# Minibinder replacements against a pentapeptide repeat protein from Aquificota

Target sequence (possibly a single domain): MDILRKEDVERMIKEGVSLKDIDLTFAELDGIDFSGVDLSGASLTGAEIRNANFEGANLEGAFIADADLSGCNFRNANLSRAVLQRVHLRNANFENANMFKVQLMVCDASGANFKGADMRQSRLEKTRFRRAIMDKAIITHSNLRATDFQEASFIGTNISFSDLRKAQLQRAWFENIKAEEVLLYGKAPWIEGSKAKLDLDQIKAPNWDD

Starting binder: NTELEIVKASKEFLRSEEFIDFSSKFVKEQREKGDYSAAFAMIRITKILHNVLDRLEDELEEEEEDD

Predicted starting complex, target first:
């Protein structure tokens, strides 16, 4: 199987060729315009797709491992049930994306924007969300164990019924958060239904083997 | 329900550090040898397993709800 070239993929898009289940493993596709494209079931493993446009794309059930998607635009994309493992997503935009049941594990999403994203029933463990915007995201019934949310924003965010044990929340901003039945070690760093700044450096999480 | 328990355990294995490290190492080794066929095959099989187990879990949980 040959590695698909960017020009060939762009030609497929222009000609209306289906990209469902396409194998883009190891492809170099920086800057490609996938807006509105149906990439459901695609494999993007090992691919370099920096600063690409996935706005409104369908990535349902896609498998993405060991890839670089930094700076990509996933605004309004469908990433439901997608599996992302060891993916670089720095400064990516997931605003209003459908990420229902997404697995986003051991990723670097520092500086990424998840405003309004649907992340219910997700598995996000061990992912870096440092300085990420989680505002108005719905992250209920989700596994957030050992995440790095340092300096992240949680304005109007719903994290109810989620597991935050071992998460790093230092200097995170919490405002109007909904946080019913959240699992964490020690005292919750937020005040439900209120506007409060909390300095979380004084809240120690136990060291746990994972 | 034993079938549901096996499905959940299987999904947990696919998410484990042990499996992720094994599969990533396998893919890298085959790519370095120039055996892209083997690398592609591992990735495809892993993707299929994730998708099938996810769908099967949904079906089995739905059956439990429909009693």
């Amino acid at each position: 199987m040959d590695i698909l070239r960017k020009e060939d993929v762009e030609r497929m898009i222009k000609e209306g060729v289906s990209l469902k289940d396409i194998d883009l493993t190891f492809a170099e596709l920086d800057g490609i315009d996938f807006s509105g494209v149906d990439l459901s079931g695609a494999s993007l493993t090992g691919a370099e797709i920096r600063n690409a446009n996935f706005e409104g794309a369908n990535l349902e059930g896609a498998f993405i491992a060991d890839a670089d998607l930094s700076g990509c635009n996933f605004r309004n994309a469908n990433l439901s049930r997608a599996v992302l493992q060891r993916v670089h997503l720095r400064n990516a935009n997931f605003e209003n994306a459908n990420m229902f049941k997404v697995q986003l594990m051991v990723c670097d999403a520092s500086g990424a924007n998840f405003k309004g994203a649907d992340m219910r029933q997700s598995r996000l463990e061990k992912t870096r969300f440092r300085r990420a915007i989680m505002d108005k995201a719905i992250i209920t019934h989700s596994n957030l164990r050992a995440t790095d949310f340092q300096e992240a924003s949680f304005i109007g965010t719903n994290i109810s019924f989620s597991d935050l044990r071992k998460a790093q929340l230092q200097r995170a901003w919490f405002e109007n958060i909904k946080a019913e039945e959240v699992l964490l070690y020690g005292k919750a760093p937020w005040i439900e239904g209120s506007k409060a700044k909390l300095d979380l450096d004084q809240i120690k999480a136990p060291n746990w083997d994972d | 329900n034993t079938e549901l328990e096996i499905v959940k355990a299987s999904k947990e294995f696919l998410r484990s550090e042990e499996f992720i490290d094994f599969s990533s190492k396998f893919v890298k080794e085959q790519r370095e040898k120039g055996d892209y066929s083997a690398a592609f095959a591992m990735i495809r099989i892993t993707k299929i397993l994730h998708n099938v187990l996810d769908r099967l879990e949904d079906e089995l949980e739905e059956e439990e709800e429909d009693d």

All structures and binding outcomes here are computed predictions, with no experimental measurement behind them.

## 1. Mutant V27F/R31H/D54Y

In the V27F/R31H/D54Y mutant, the predicted hold on the target was weaker than in the template (the best design so far, here the starting binder). V27 and R31 of binder helix 2 had packed against target F26, and D54 of helix 3 had formed a salt bridge with target R81. The mutant could not be placed reliably, leaving its contacts unknown, and was discarded.

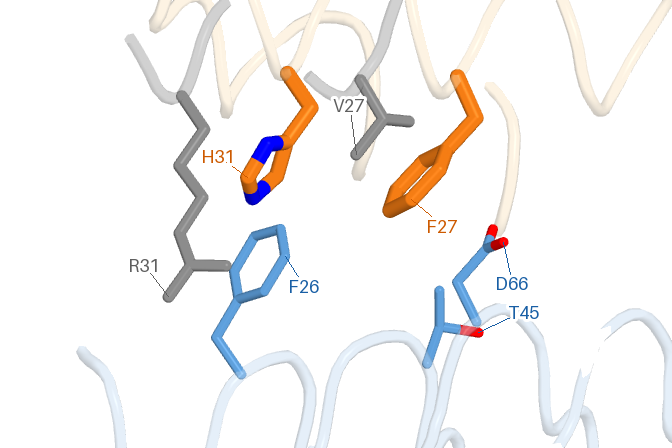
V27F/R31H near target F26, T45 and D66, with old side chains in gray, new ones in orange and target residues in blue. These views use one predicted model apiece and draw its polar contacts as dashes; the discussion ignores those that don't recur across predictions.

## 2. Mutant D54Y

D54Y alone was predicted to bind more loosely than the template and was rejected. Its binding mode was again uncertain. Tyrosine cannot supply the negative charge that paired with target R81, which probably explained the loss and could also have accounted for mutant 1.

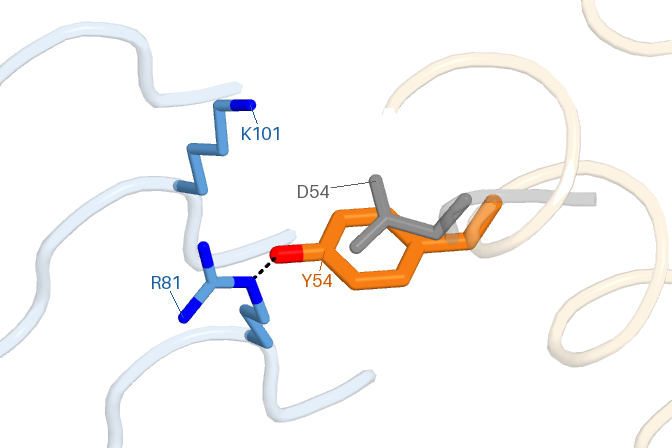
D54Y beside target R81 and K101.

## 3. Mutant F40K

The computed effect of F40K on binding was favorable. In binder helix 3, F40 had rested against target loop residues M1, D23 and T25. Lysine preserved this packing, reached target F26, hydrogen-bonded to the target D2 backbone and formed a salt bridge with target D23. A long, positively charged side chain apparently suited this acidic pocket better than an aromatic ring. The mutant became the template.

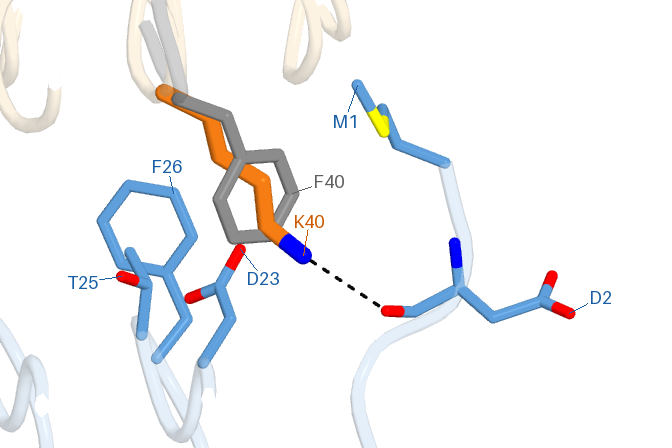
F40K among target M1, D2, D23, T25 and F26.

## 4. Mutant K40E/I43V

With K40E/I43V, the binder's modelled grip was much weaker, and the template was retained. No dependable arrangement of the complex emerged. Glutamate at binder position 40 would be expected to repel target D23, while valine shortened a side chain that had packed against target T45 and F63. Charge reversal was the likelier cause, although it was not tested alone.

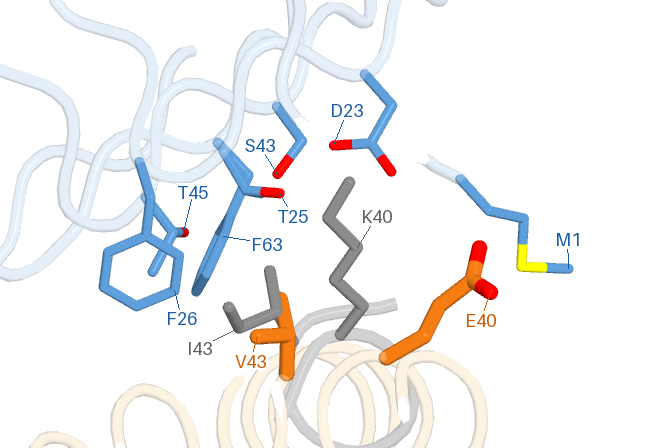
K40E/I43V near target D23, T25, T45 and F63.

## 5. Mutant R31K/I43S

R31K/I43S was predicted to bind more tightly and became the template. Binder K31 lay against target F26, as arginine had. Serine at position 43 gave up the isoleucine's contact with target F63 but stayed against target T45 and hydrogen-bonded to it. Binder N51 also gained a hydrogen bond to the target G61 backbone. Pairing serine with threonine may have helped, but neither replacement was isolated.

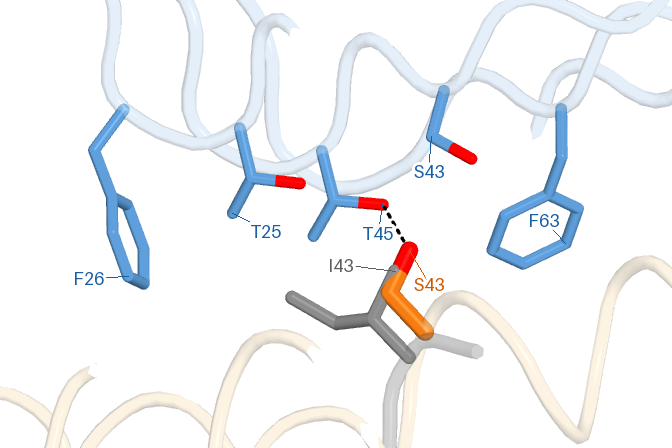
I43S near target T25, S43, T45 and F63.

## 6. Mutant E17D/Y36L/H50Y

The prediction for E17D/Y36L/H50Y was neutral, and it was not adopted. Binder D17 maintained the salt bridge to target K126, and L36 the packing on target I3 and F26. Y50 still covered target F63 and V83, adding contact with Q103 and a hydrogen bond to Q85. Binder R15 switched from packing on target Q103 to hydrogen bonding with it. The added interactions brought no evident net benefit.

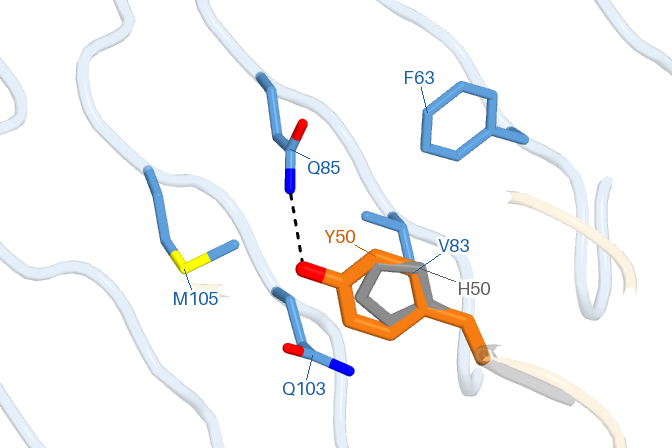
H50Y beside target F63, V83, Q85 and Q103.

## 7. Mutant D21N/S37K

In the D21N/S37K mutant, predicted binding was essentially unchanged, so the template stood. Binder position 21, in helix 2, exchanged its salt bridge to target R86 for a hydrogen bond, apparently an adequate substitute. Position 37 only grazed the target, at M1 before and D2 afterward.

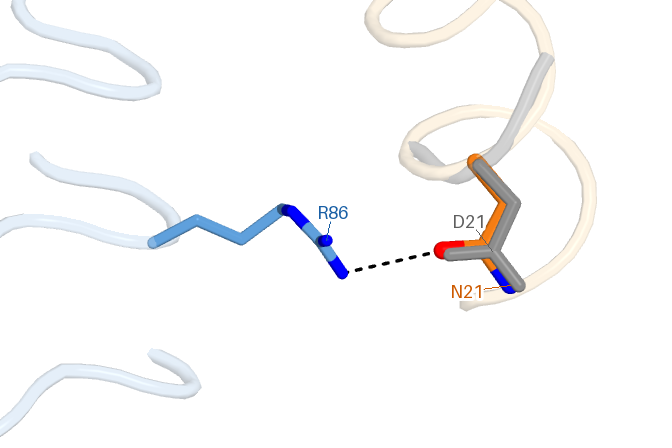
D21N next to target R86.

## 8. Mutant I20V/Y36W

I20V/Y36W was computed to bind far more loosely than the template and was discarded. Binder I20 had packed against target Q85 and R86, which the shorter valine scarcely reached. Tryptophan at position 36 retained target I3 but lost F26, perhaps because its larger ring fitted poorly. Either loss of packing could have been responsible.

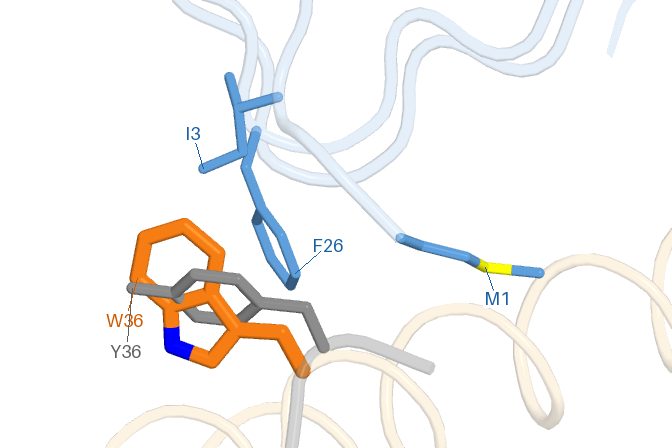
Y36W near target M1, I3 and F26.

## 9. Mutant R15Y/K31H/D58N

The modelled effect of R15Y/K31H/D58N was strongly unfavorable, and it was rejected. Y15, in binder helix 1, still packed on target Q103, M105 and R123, and H31 still met target F26. N58, however, lost the aspartate's salt bridges to target R81 and K101, and binder N51 no longer bonded to target G61. Removing the acid was a plausible cause, though the other replacements may have contributed.

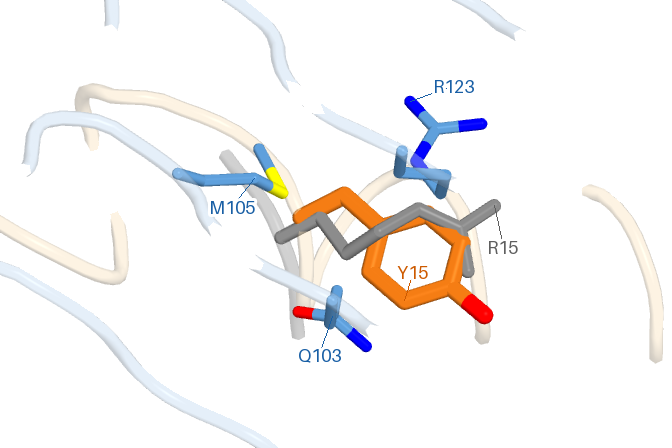
R15Y against target Q103, M105 and R123.

## 10. Mutant S37K

With S37K alone, the expected hold on the target stayed about the same, and the template was kept. Serine had brushed target M1 and lysine merely brushed target D2, suggesting that this position was too peripheral to matter.

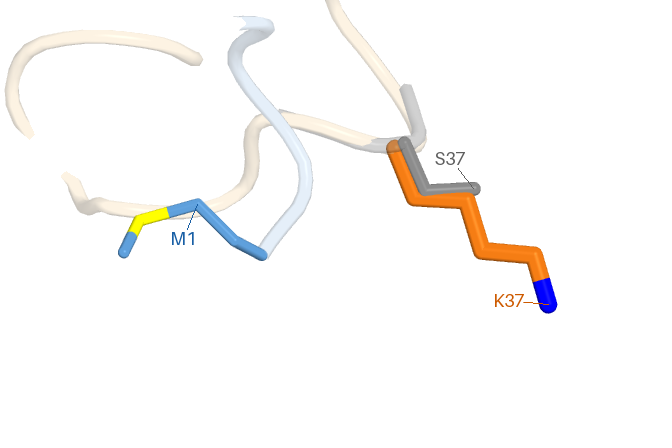
S37K near target M1.

## 11. Mutant K25D

K25D was predicted to bind on par with the template and was not retained. Neither residue at this site in binder helix 2 made a persistent target contact, consistent with the tolerated charge reversal.

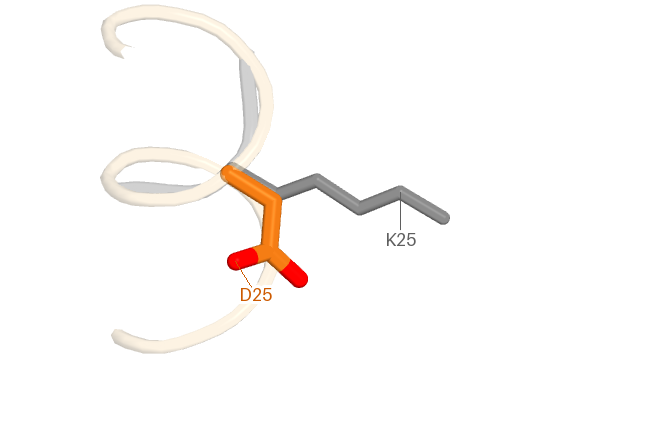
K25D, with no target residue close enough to be drawn.

## 12. Mutant R15A/K25D/Y36L

R15A/K25D/Y36L received a favorable binding prediction and became the template. Alanine at binder position 15 touched only target M105, giving up Q103 and R123 but removing a positive charge from beside R123. L36 kept target I3 and F26 and added D2, while D25 remained out of contact. Binder S24 gained packing against target R86. Relief of repulsion may have helped, but it was not sufficient in mutant 9, and R15A was not tested alone.

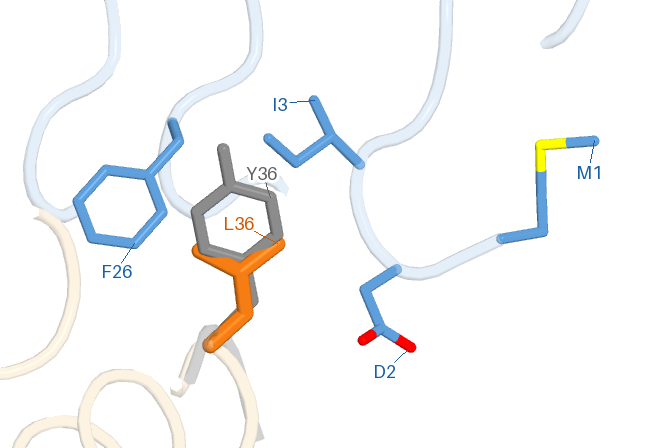
Y36L among target M1, D2, I3 and F26.

## 13. Mutant S24G/R44Q

In the S24G/R44Q mutant, the predicted hold was stronger, and both replacements were carried forward. Binder S24 had hydrogen-bonded to target D66 and packed on target R86, whereas glycine hardly touched either. Binder D25 now formed a salt bridge with R86, possibly because glycine left room. In helix 3, Q44 hydrogen-bonded to target S43, where arginine had made no lasting contact. These new interactions may have outweighed the lost ones.

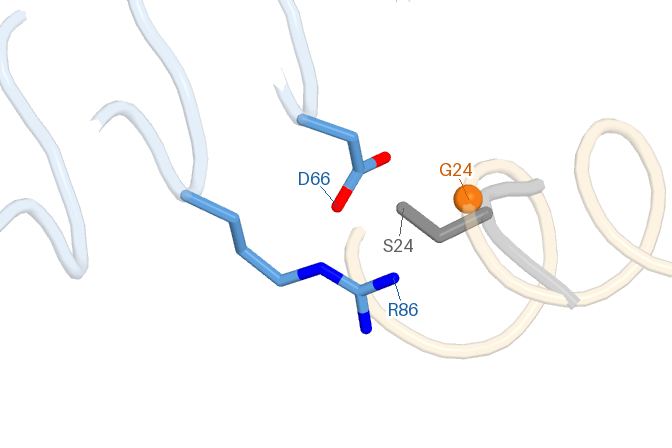
S24G near target D66 and R86.

## 14. Mutant D21H/K28L/S37K

D21H/K28L/S37K was modelled as binding about as well as the template, which remained in place. Binder H21 replaced the salt bridge to target R86 with a hydrogen bond, and K37 lost the serine's faint contact. L28, in helix 2, newly packed against target D66, but a hydrocarbon probably gained little beside a carboxylate.

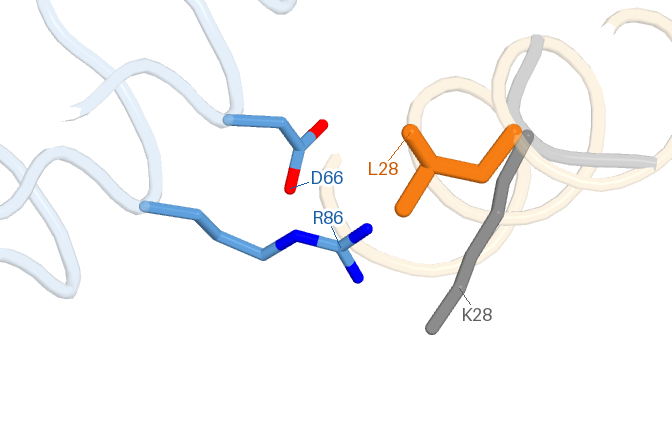
K28L near target D66 and R86.

## 15. Mutant E17D/S43M/D58Q

The computed effect of E17D/S43M/D58Q was markedly unfavorable, and it was discarded. Binder D17 kept the salt bridge to target K126. M43 packed on target T45 and F63 but lost the serine's hydrogen bond, and Q58 lost the bridges to target R81 and K101. Hydrogen bonds from binder Q44 to target S43 and binder H50 to target Q85 also disappeared. As in mutant 9, neutralizing position 58 was a likely contributor, although methionine may also have disturbed the fit.

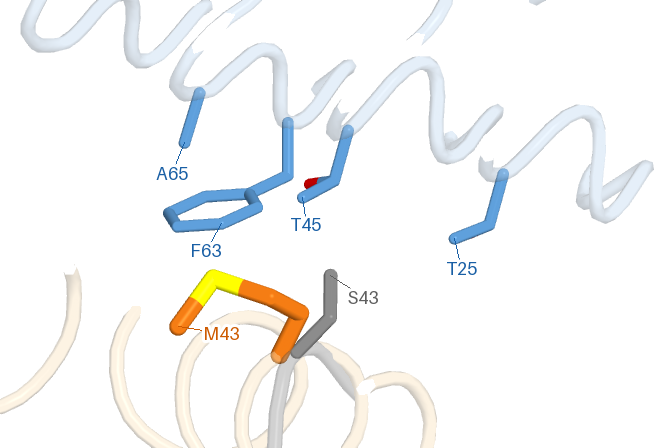
S43M among target T25, T45, F63 and A65.

## 16. Mutant E12D/D21H/D66N

With E12D/D21H/D66N, predicted binding was little changed, and the template was retained. Binder D12, in helix 1, preserved the salt bridge to target R123 and no longer lay close to the like-charged target E125. H21 traded the salt bridge to target R86 for packing and a hydrogen bond. Binder position 66 had no stable target contact in either form.

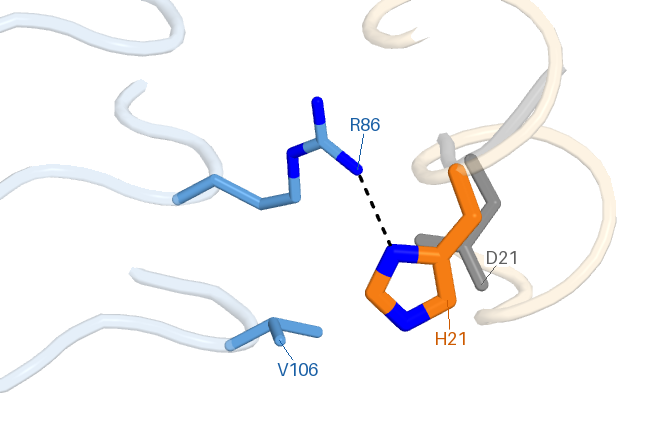
D21H near target R86 and V106.

## 17. Mutant K28L/S37K

K28L/S37K was predicted to match the template and was not adopted. Binder L28 again added packing on target D66, while K37, like serine, only skimmed target M1. As in mutant 14, the extra contact brought no apparent gain.

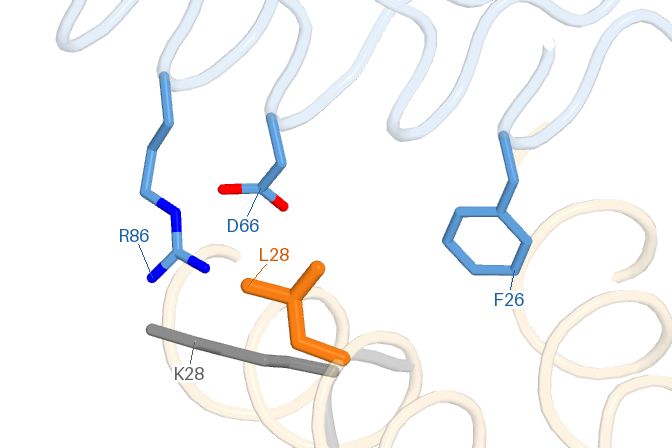
K28L near target F26, D66 and R86.

## Final design and target preferences

The best design was mutant 13, which carried R15A/S24G/K25D/R31K/Y36L/F40K/I43S/R44Q relative to the start. It was predicted to bind far better than the starting binder, with a confidently modelled interface.

Final binder: NTELEIVKASKEFLASEEFIDFSGDFVKEQKEKGDLSAAKAMSQITKILHNVLDRLEDELEEEEEDD

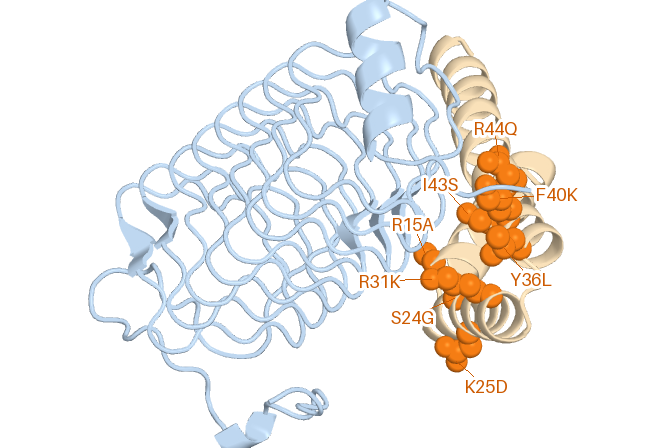
The final complex, with the target in pale blue, the binder in pale orange and side chains differing from the start as orange spheres.

The predictions favored matching the target's charges. The clearest evidence, from single replacements, supported lysine at binder position 40 beside target D23 and aspartate at 54 beside target R81. Binder D58, facing target R81 and K101, also appeared important. Either acid served at binder positions 12 and 17, opposite target R123 and K126. Target R86 paired with binder D21 and D25, although neutral hydrogen-bonding residues were tolerated at 21.

Packing centered on target F26, met by binder V27, K31, L36 and A39, and on target F63, met by binder T46, K47 and H50. Binder I20 covered target Q85, R86 and M105. The favored combinations also placed small residues at binder positions 15 and 24, and polar ones at 43 and 44 for hydrogen bonds to target T45 and S43, respectively.

The predictions argued against tyrosine at binder position 54 and, on evidence from combined replacements, against an acid at 40, a neutral amide at 58, valine at 20, histidine at 31, tryptophan at 36 and methionine at 43. The replacements tried at 28 and 37 offered no predicted advantage.